The starting design was a helical minibinder of 88 residues, modelled against a CoA-binding domain-containing protein from Saccharomycetales. Nothing was tested at the bench: every structure and every effect on binding was computed.

Target sequence: MAFFGNRTYLVVGASKNPEKYGYKVLKWYLDRNLNVVPINPTTPEVLGAKTKSSILEALANGHEYSLSVITPPDVSYNSLKEVLESVKGDLVKSIWFQPNSYDEKLISYLNKKGFYKNKGNLIYNDCILVSGDSKI

Starting binder: DEELSELVRELERLLRNLRPTSKEAFIDALERVKKDAGANDEDTSDDYMDAFAALQKFFKSGGSSDDKLIRKARAAARKFLRRARHSQ

Modelled complex:
Amino acid sequence: MAFFGNRTYLVVGASKNPEKYGYKVLKWYLDRNLNVVPINPTTPEVLGAKTKSSILEALANGHEYSLSVITPPDVSYNSLKEVLESVKGDLVKSIWFQPNSYDEKLISYLNKKGFYKNKGNLIYNDCILVSGDSKI
Amino acid sequence: DEELSELVRELERLLRNLRPTSKEAFIDALERVKKDAGANDEDTSDDYMDAFAALQKFFKSGGSSDDKLIRKARAAARKFLRRARHSQ
Repeated sequence: MAFFGNRTYLVVGASKNPEKYGYKVLKWYLDRNLNVVPINPTTPEVLGAKTKSSILEALANGHEYSLSVITPPDVSYNSLKEVLESVKGDLVKSIWFQPNSYDEKLISYLNKKGFYKNKGNLIYNDCILVSGDSKI
Repeated sequence: DEELSELVRELERLLRNLRPTSKEAFIDALERVKKDAGANDEDTSDDYMDAFAALQKFFKSGGSSDDKLIRKARAAARKFLRRARHSQ
């Protein structure tokens, strides 16, 4: 399943600090008028978009989601494990890790959950700011 | 830290011999330095992401002799290397 399509996008690790990748990636989505929601546990708003405190808080029936993940590897693992083991886990269709947001343990877990590079529903070793436009 | 020094020397060698067909070697070397240095603090992580993005951009351009992209990739990678060494 492709990352881009009829999806709601989540920026997991959105930041109000313009020097952080969580800000830059959110801006990338907003500049392209993609339907995106920033995820941040403490910041109520980034770049004019209201945040959700967690992935689970953002997931709503009737929508399919693609996740841009920009959290440290252990945070990414805990967040994705929580979501994918929940009843809402099937709403998550594709995951794109920014550099430094995952480790081998997390990739192995996601493979067990049906996310693979060769299925097109898992992207890593790739920065969306560089290659995202060629994939829209 | 002796393994880290060796990894840093290898990455510097790759940066001096910048070759378009070596994208995987650069990314692998960058990742090994990050892993060995335990580079989990915000500033080191940001420098890693900058280095990764600059190298990716250079290689997507076909790795041609665009001096601006080459200089940016080298500068970002060296900045990451400096910070990773100090985080030891």

The binder lay against the target mainly through its third helix. At one end, binder E42 and D46 formed salt bridges with target K20, while M49 and D50 met target Y21. In the middle, binder Y48 rested on the target's P99–N100 loop, and S45 and K34 (the latter from helix 2) hydrogen-bonded to N100. Farther along, binder F52 covered target P99, N125 and D126, and Q56 reached target D126, C127 and V130. Each round made its swaps on the incumbent, the best design up to that point.

## Round 1: K34N+F52Y

K34N+F52Y greatly reduced predicted target engagement relative to the incumbent. Binder K34 had bonded to target N100, and F52 had lain against target P99, N125 and D126. The variant could not be placed reliably, so its contacts were unknown. Asparagine may have been too short, or the tyrosine hydroxyl hard to accommodate. The starting design stayed.

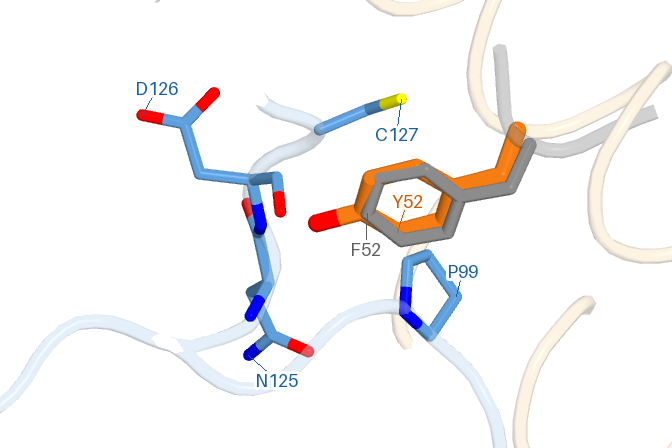
Binder F52Y near target P99, N125, D126 and C127, with the old side chain gray, the new one orange and target residues blue. Here and below, any dashes link polar atoms that lie close in one sampled model; a bond that most other predictions lack is treated as absent in the text.

## Round 2: D46A

Following D46A, the complex showed impaired predicted binding. Binder D46, in helix 3, had both packed and paired its charge with target K20, whereas alanine only grazed target E19 and Y21. Binder E42 now leaned on K20 and D50 gained a salt bridge to target K24, but these apparently did not make up for a side chain with so little reach. The swap was dropped.

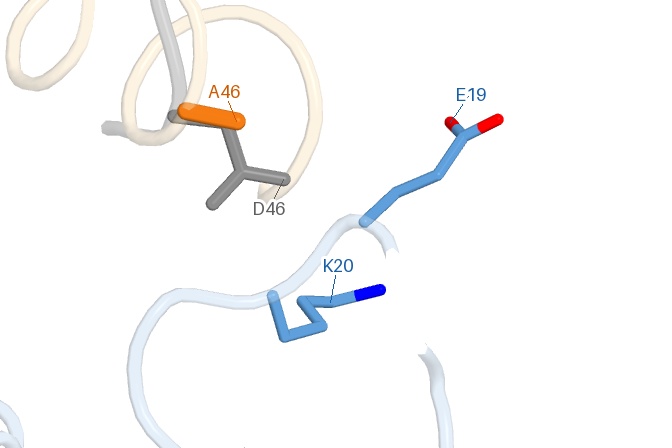
Binder D46A beside target E19 and K20.

## Round 3: D50N+F52Y

The D50N+F52Y variant's predicted engagement faded sharply, and no dependable pose emerged. Binder D50 had hydrogen-bonded to target Y21, and asparagine removed its charge while keeping its size. Tyrosine at binder position 52 had now appeared in two large setbacks, which made it a suspect, although it had company both times. Neither swap was kept.

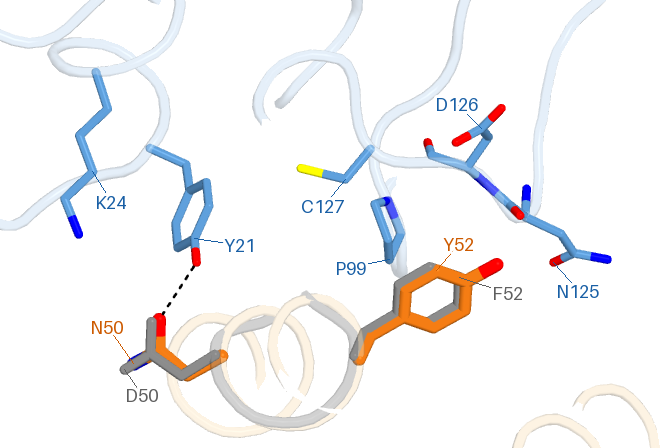
Binder F52Y and D50N with target Y21, K24, P99, N125, D126 and C127.

## Round 4: Y48F

The Y48F variant lost predicted affinity and was set aside. Phenylalanine sat on target P99 and N100 just as the binder's tyrosine had, so the contacts did not explain the loss. The only chemical difference was the hydroxyl, which may have suited the polar surroundings of this loop.

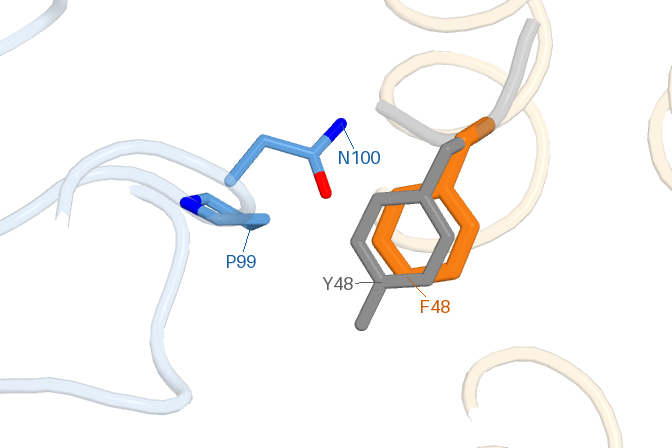
Binder Y48F against target P99 and N100.

## Round 5: A39F+Y48W

With A39F+Y48W, the binder's predicted hold became much looser. Binder A39, in a loop, had made no lasting target contact, while Y48 had covered target P99 and N100. Both swaps added aromatic bulk, so crowding was plausible, but with no trustworthy pose it could not be traced to either. The incumbent stood.

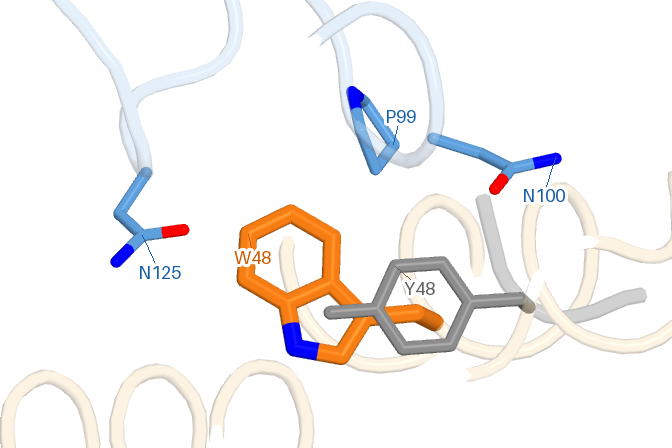
Binder Y48W near target P99, N100 and N125.

## Round 6: F52H+L69A

F52H+L69A lowered predicted engagement and was discarded. The smaller, more polar histidine kept the binder's contact with target P99 but lost N125 and D126, while neighbouring A53 settled onto target C127. Binder position 69, in helix 4, made no steady target contact either way. Reduced coverage at 52 could explain the result, as could weaker packing within the binder without its leucine.

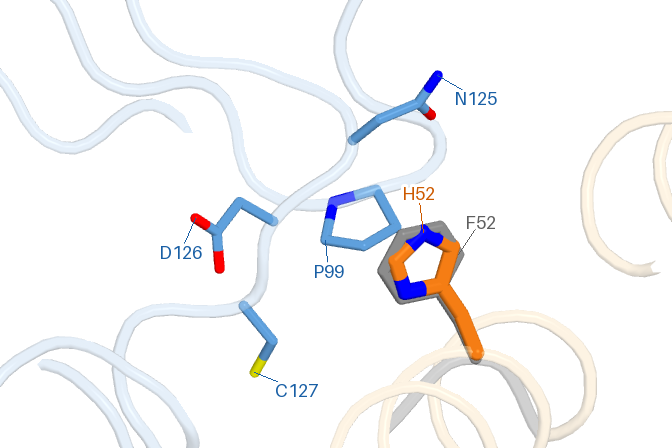
Binder F52H with target P99, N125, D126 and C127.

## Round 7: K34V

Following K34V, the complex showed improved predicted binding. Valine gave up the lysine's hydrogen bond to target N100 but still packed against that residue. The backbone of binder A39 now bonded to N100, and binder K57 met target V130. A compact side chain in helix 2 may have let the adjoining loop approach the target, so losing a hydrogen bond was not necessarily a cost. This variant became the incumbent.

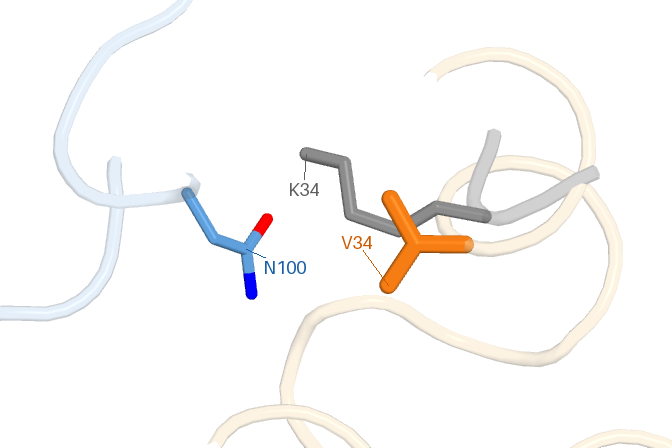
Binder K34V beside target N100.

## Round 8: F52Q+Q56N

Predicted engagement fell steeply for F52Q+Q56N, which had no reliable placement and was dropped. Binder Q56 had hydrogen-bonded to target D126 and the backbone of C127, and asparagine offered the same amide on a shorter stalk. Glutamine at 52 meanwhile removed the ring that had covered target P99. Either lost reach or lost packing could have unsettled this end of helix 3.

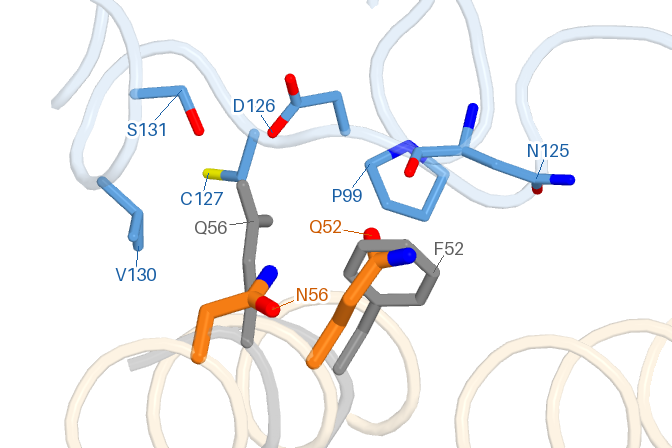
Binder F52Q and Q56N with target P99, N125, D126, C127, V130 and S131.

## Round 9: S45R+L55A

The S45R+L55A variant gained predicted affinity. Binder S45 had bonded only to target N100. Arginine reached the backbones of target I70, T71 and N100, hydrogen-bonded to S101 and lay against P72. Its length and multiple donors suit loops with exposed carbonyl oxygens.

Elsewhere, binder I27 met target N125, D43 paired with target K20 and M49 touched target I70, while A39's backbone bond was lost. Binder position 55 had no steady target contact before or after, so arginine was the likelier contributor, though it was not tested alone. Both swaps were carried forward.

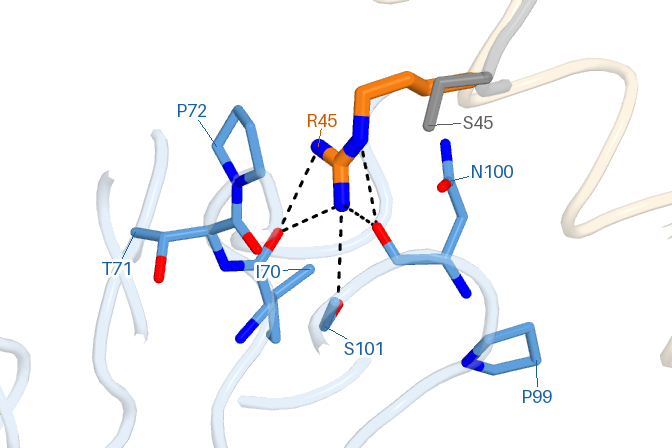
Binder S45R among target I70, T71, P72, P99, N100 and S101.

## Round 10: D46Q+A53H

D46Q+A53H left the predicted hold neither tighter nor looser. Binder Q46 traded the salt bridge to target K20 for a hydrogen bond to the backbone of E19 and packing on Y21. Binder H53 pressed on target Y21 and L129, where alanine had hardly reached the surface. However, binder D43 lost its pairing with K20, and R45 and M49 let go of target I70. Gains and losses seemed to cancel, and the incumbent remained.

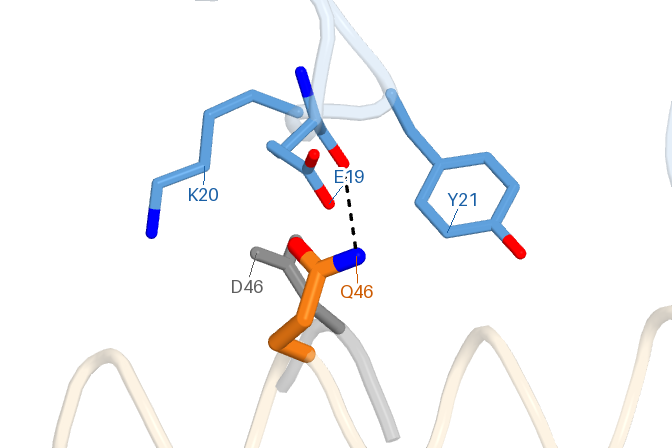
Binder D46Q with target E19, K20 and Y21.

## Round 11: D46Q

On its own, D46Q gave predicted engagement comparable to the incumbent's and was not adopted. The binder's glutamine again bonded to the backbone of target E19 and rested on Y21. Alongside round 2, this suggested that position 46 could do without its charge if the replacement made other useful contacts. It also implied that A53H had made little net difference in round 10.

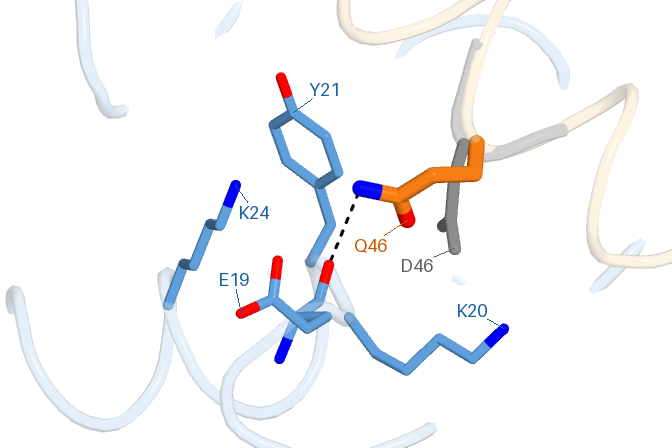
Binder D46Q near target E19, K20, Y21 and K24.

## Round 12: R45H+F52R

Following R45H+F52R, predicted binding was severely impaired, and the model found no convincing pose. Histidine at binder position 45 probably could not span the target's I70–P72 and N100–S101 loops as arginine had. At 52, a flexible, charged chain replaced the flat ring against target P99. The two effects could not be separated, and both swaps were discarded.

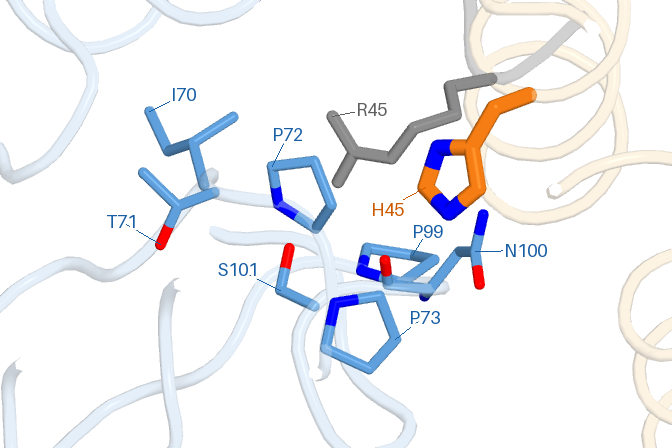
Binder R45H, laid onto the earlier design's pose, with target I70, T71, P72, P73, P99, N100 and S101.

## Round 13: E31L+D46T

The E31L+D46T variant's predicted engagement intensified. In helix 2, binder E31 had hydrogen-bonded to target Y102, whereas leucine made no steady contact. Binder T46 exchanged the salt bridge to target K20 for packing on Y21, where its methyl group could suit the aromatic ring. Binder E42 also lost its bridge to K20, while D50 gained one to target K24. Better packing around Y21 may have outweighed the lost polar contacts, although neither swap was isolated. The pair entered the incumbent.

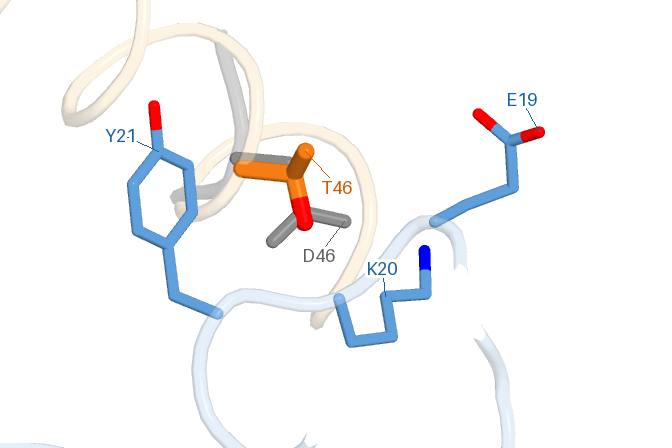
Binder D46T beside target E19, K20 and Y21.

## Round 14: L31E+F52H

The L31E+F52H variant roughly kept its predicted affinity, so the incumbent stayed. Restored binder E31 only brushed target Y102 and N125. Binder H52 held target P99 and N125 but not D126, while R45 added a hydrogen bond to target N100 and I27 left N125. Histidine could thus stand in for phenylalanine in this setting, a caution against blaming it alone for round 6.

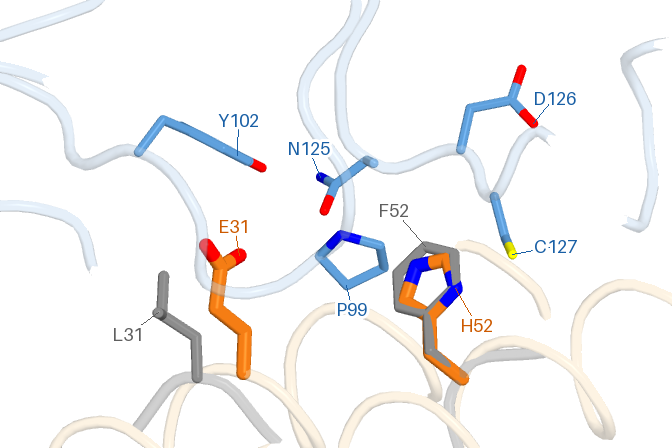
Binder F52H and L31E with target P99, Y102, N125, D126 and C127.

## Round 15: Q56R

Q56R made the predicted hold far looser, leaving no credible pose, and was dropped. The binder's glutamine had hydrogen-bonded to target D126 and the C127 backbone while packing on V130. Arginine might seem a natural partner for an aspartate, but it is longer and cannot accept hydrogen bonds as an amide does. This single swap suggested that fit mattered more here than opposite charge.

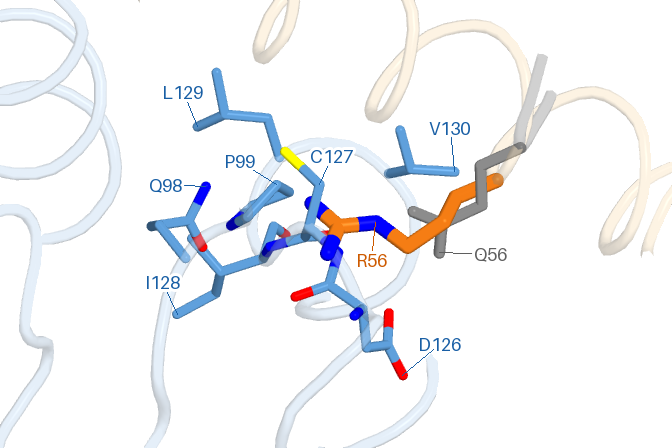
Binder Q56R, laid onto the earlier design's pose, with target Q98, P99, D126, C127, I128, L129 and V130.

## Round 16: A53H+K72E

A53H+K72E reduced predicted engagement by a large margin. Binder A53 had touched target C127, and histidine added L129, V130 and a hydrogen bond to Y21. Binder T46 moved off Y21 to bond with target K20, while Q56 reached target S131 and K60 met V130. The richer contacts did not explain the drop. The shift at T46 may have mattered, or the charge reversal at binder position 72, which had no steady target contact. Neither swap was retained.

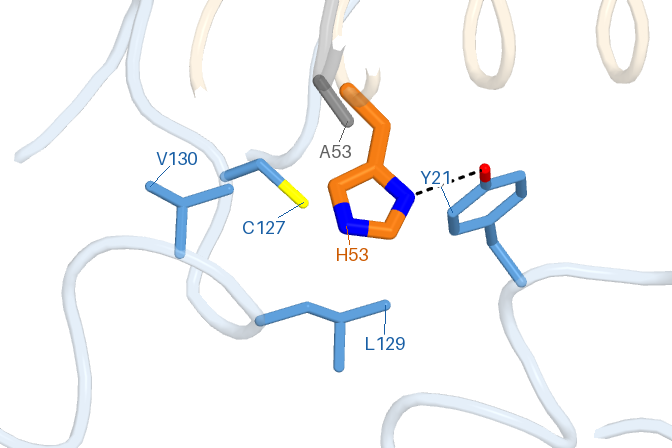
Binder A53H with target Y21, C127, L129 and V130.

## Round 17: L31E+N40T

Following L31E+N40T, predicted binding was essentially unchanged, and the incumbent remained. Threonine in the binder's loop lost N40's hydrogen bond to target N100, but R45 added one, perhaps compensating, and M49 met target P99. Binder E31 again only skimmed target Y102 and N125. Glutamate had now returned twice with no evident cost, hinting that D46T mattered more than E31L in round 13.

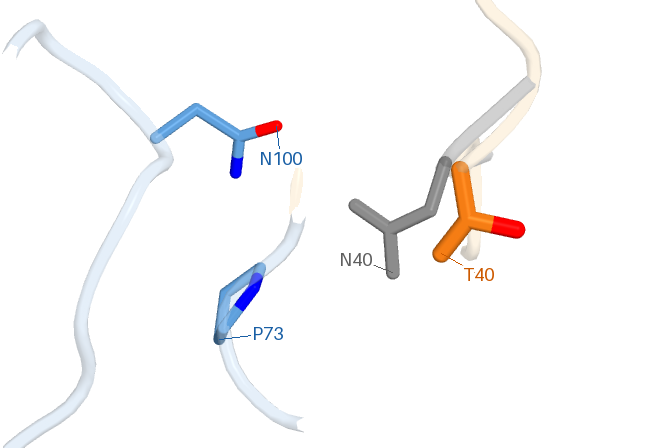
Binder N40T near target P73 and N100.

## Round 18: F52H+A53H

The F52H+A53H variant's predicted engagement weakened greatly. Binder H52 lay on target P99 and D126 and bonded to the N125 backbone, while H53 met target V130 instead of C127. As in round 16, binder T46 left target Y21 for K20, and this time D50 also lost its salt bridge to target K24. Each histidine had been tolerated in another variant, but here the added bulk at 53 may have shifted helix 3 unfavorably. Both swaps were dropped.

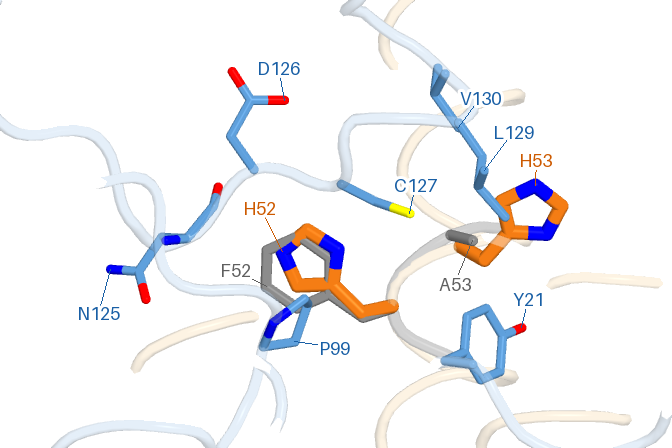
Binder F52H and A53H with target Y21, P99, N125, D126, C127, L129 and V130.

## The best design and what the target wants

The best design came from round 13 and carried E31L+K34V+S45R+D46T+L55A. It was predicted to bind far better than the start, with a confidently modelled interface.

Final binder: DEELSELVRELERLLRNLRPTSKEAFIDALLRVVKDAGANDEDTRTDYMDAFAAAQKFFKSGGSSDDKLIRKARAAARKFLRRARHSQ

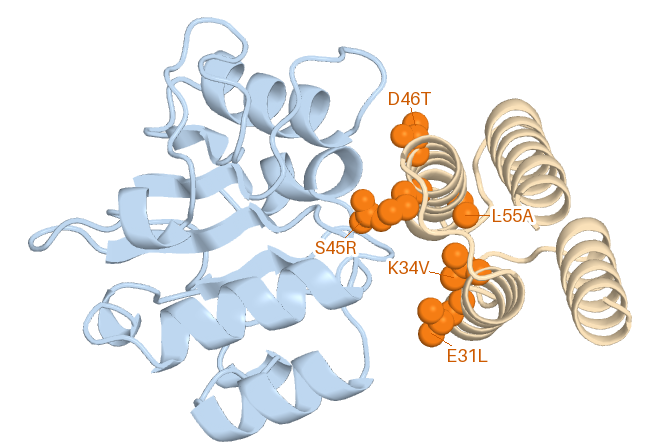
The whole final complex, with the target pale blue, the binder pale orange and side chains that differ from the start as orange spheres.

The predictions favored a helix that joined the target's K20–K24 patch, its P99–S101 loop and its N125–V130 stretch. In the middle, they favored a long hydrogen-bond donor at binder position 45, with arginine linking the target's I70–P72 loop to N100 and S101. Nearby, compact valine did better than lysine at binder position 34, and tyrosine did better than phenylalanine at 48.

Around target Y21, the favored arrangement was packing from binder T46, M49 and D50, with acidic D43 and D50 facing target K20 and K24. Position 46 did not need a charge, but alanine appeared to offer too little. At the other end, the predictions favored phenylalanine at binder position 52 over target P99, N125 and D126, small alanine at 53 against C127, and glutamine at 56 bonding to D126 and the C127 backbone.

The clearest swaps to avoid were those tested alone: D46A, Y48F and especially Q56R. Tyrosine, glutamine and arginine at 52 and tryptophan at 48 appeared only in much poorer variants, though always with a second swap. Histidine at 52 or 53 was tolerated in some settings but never appeared in an improvement. Throughout, the predictions favored side chains that fitted without displacing their neighbours, and extra contacts alone did not make a better design.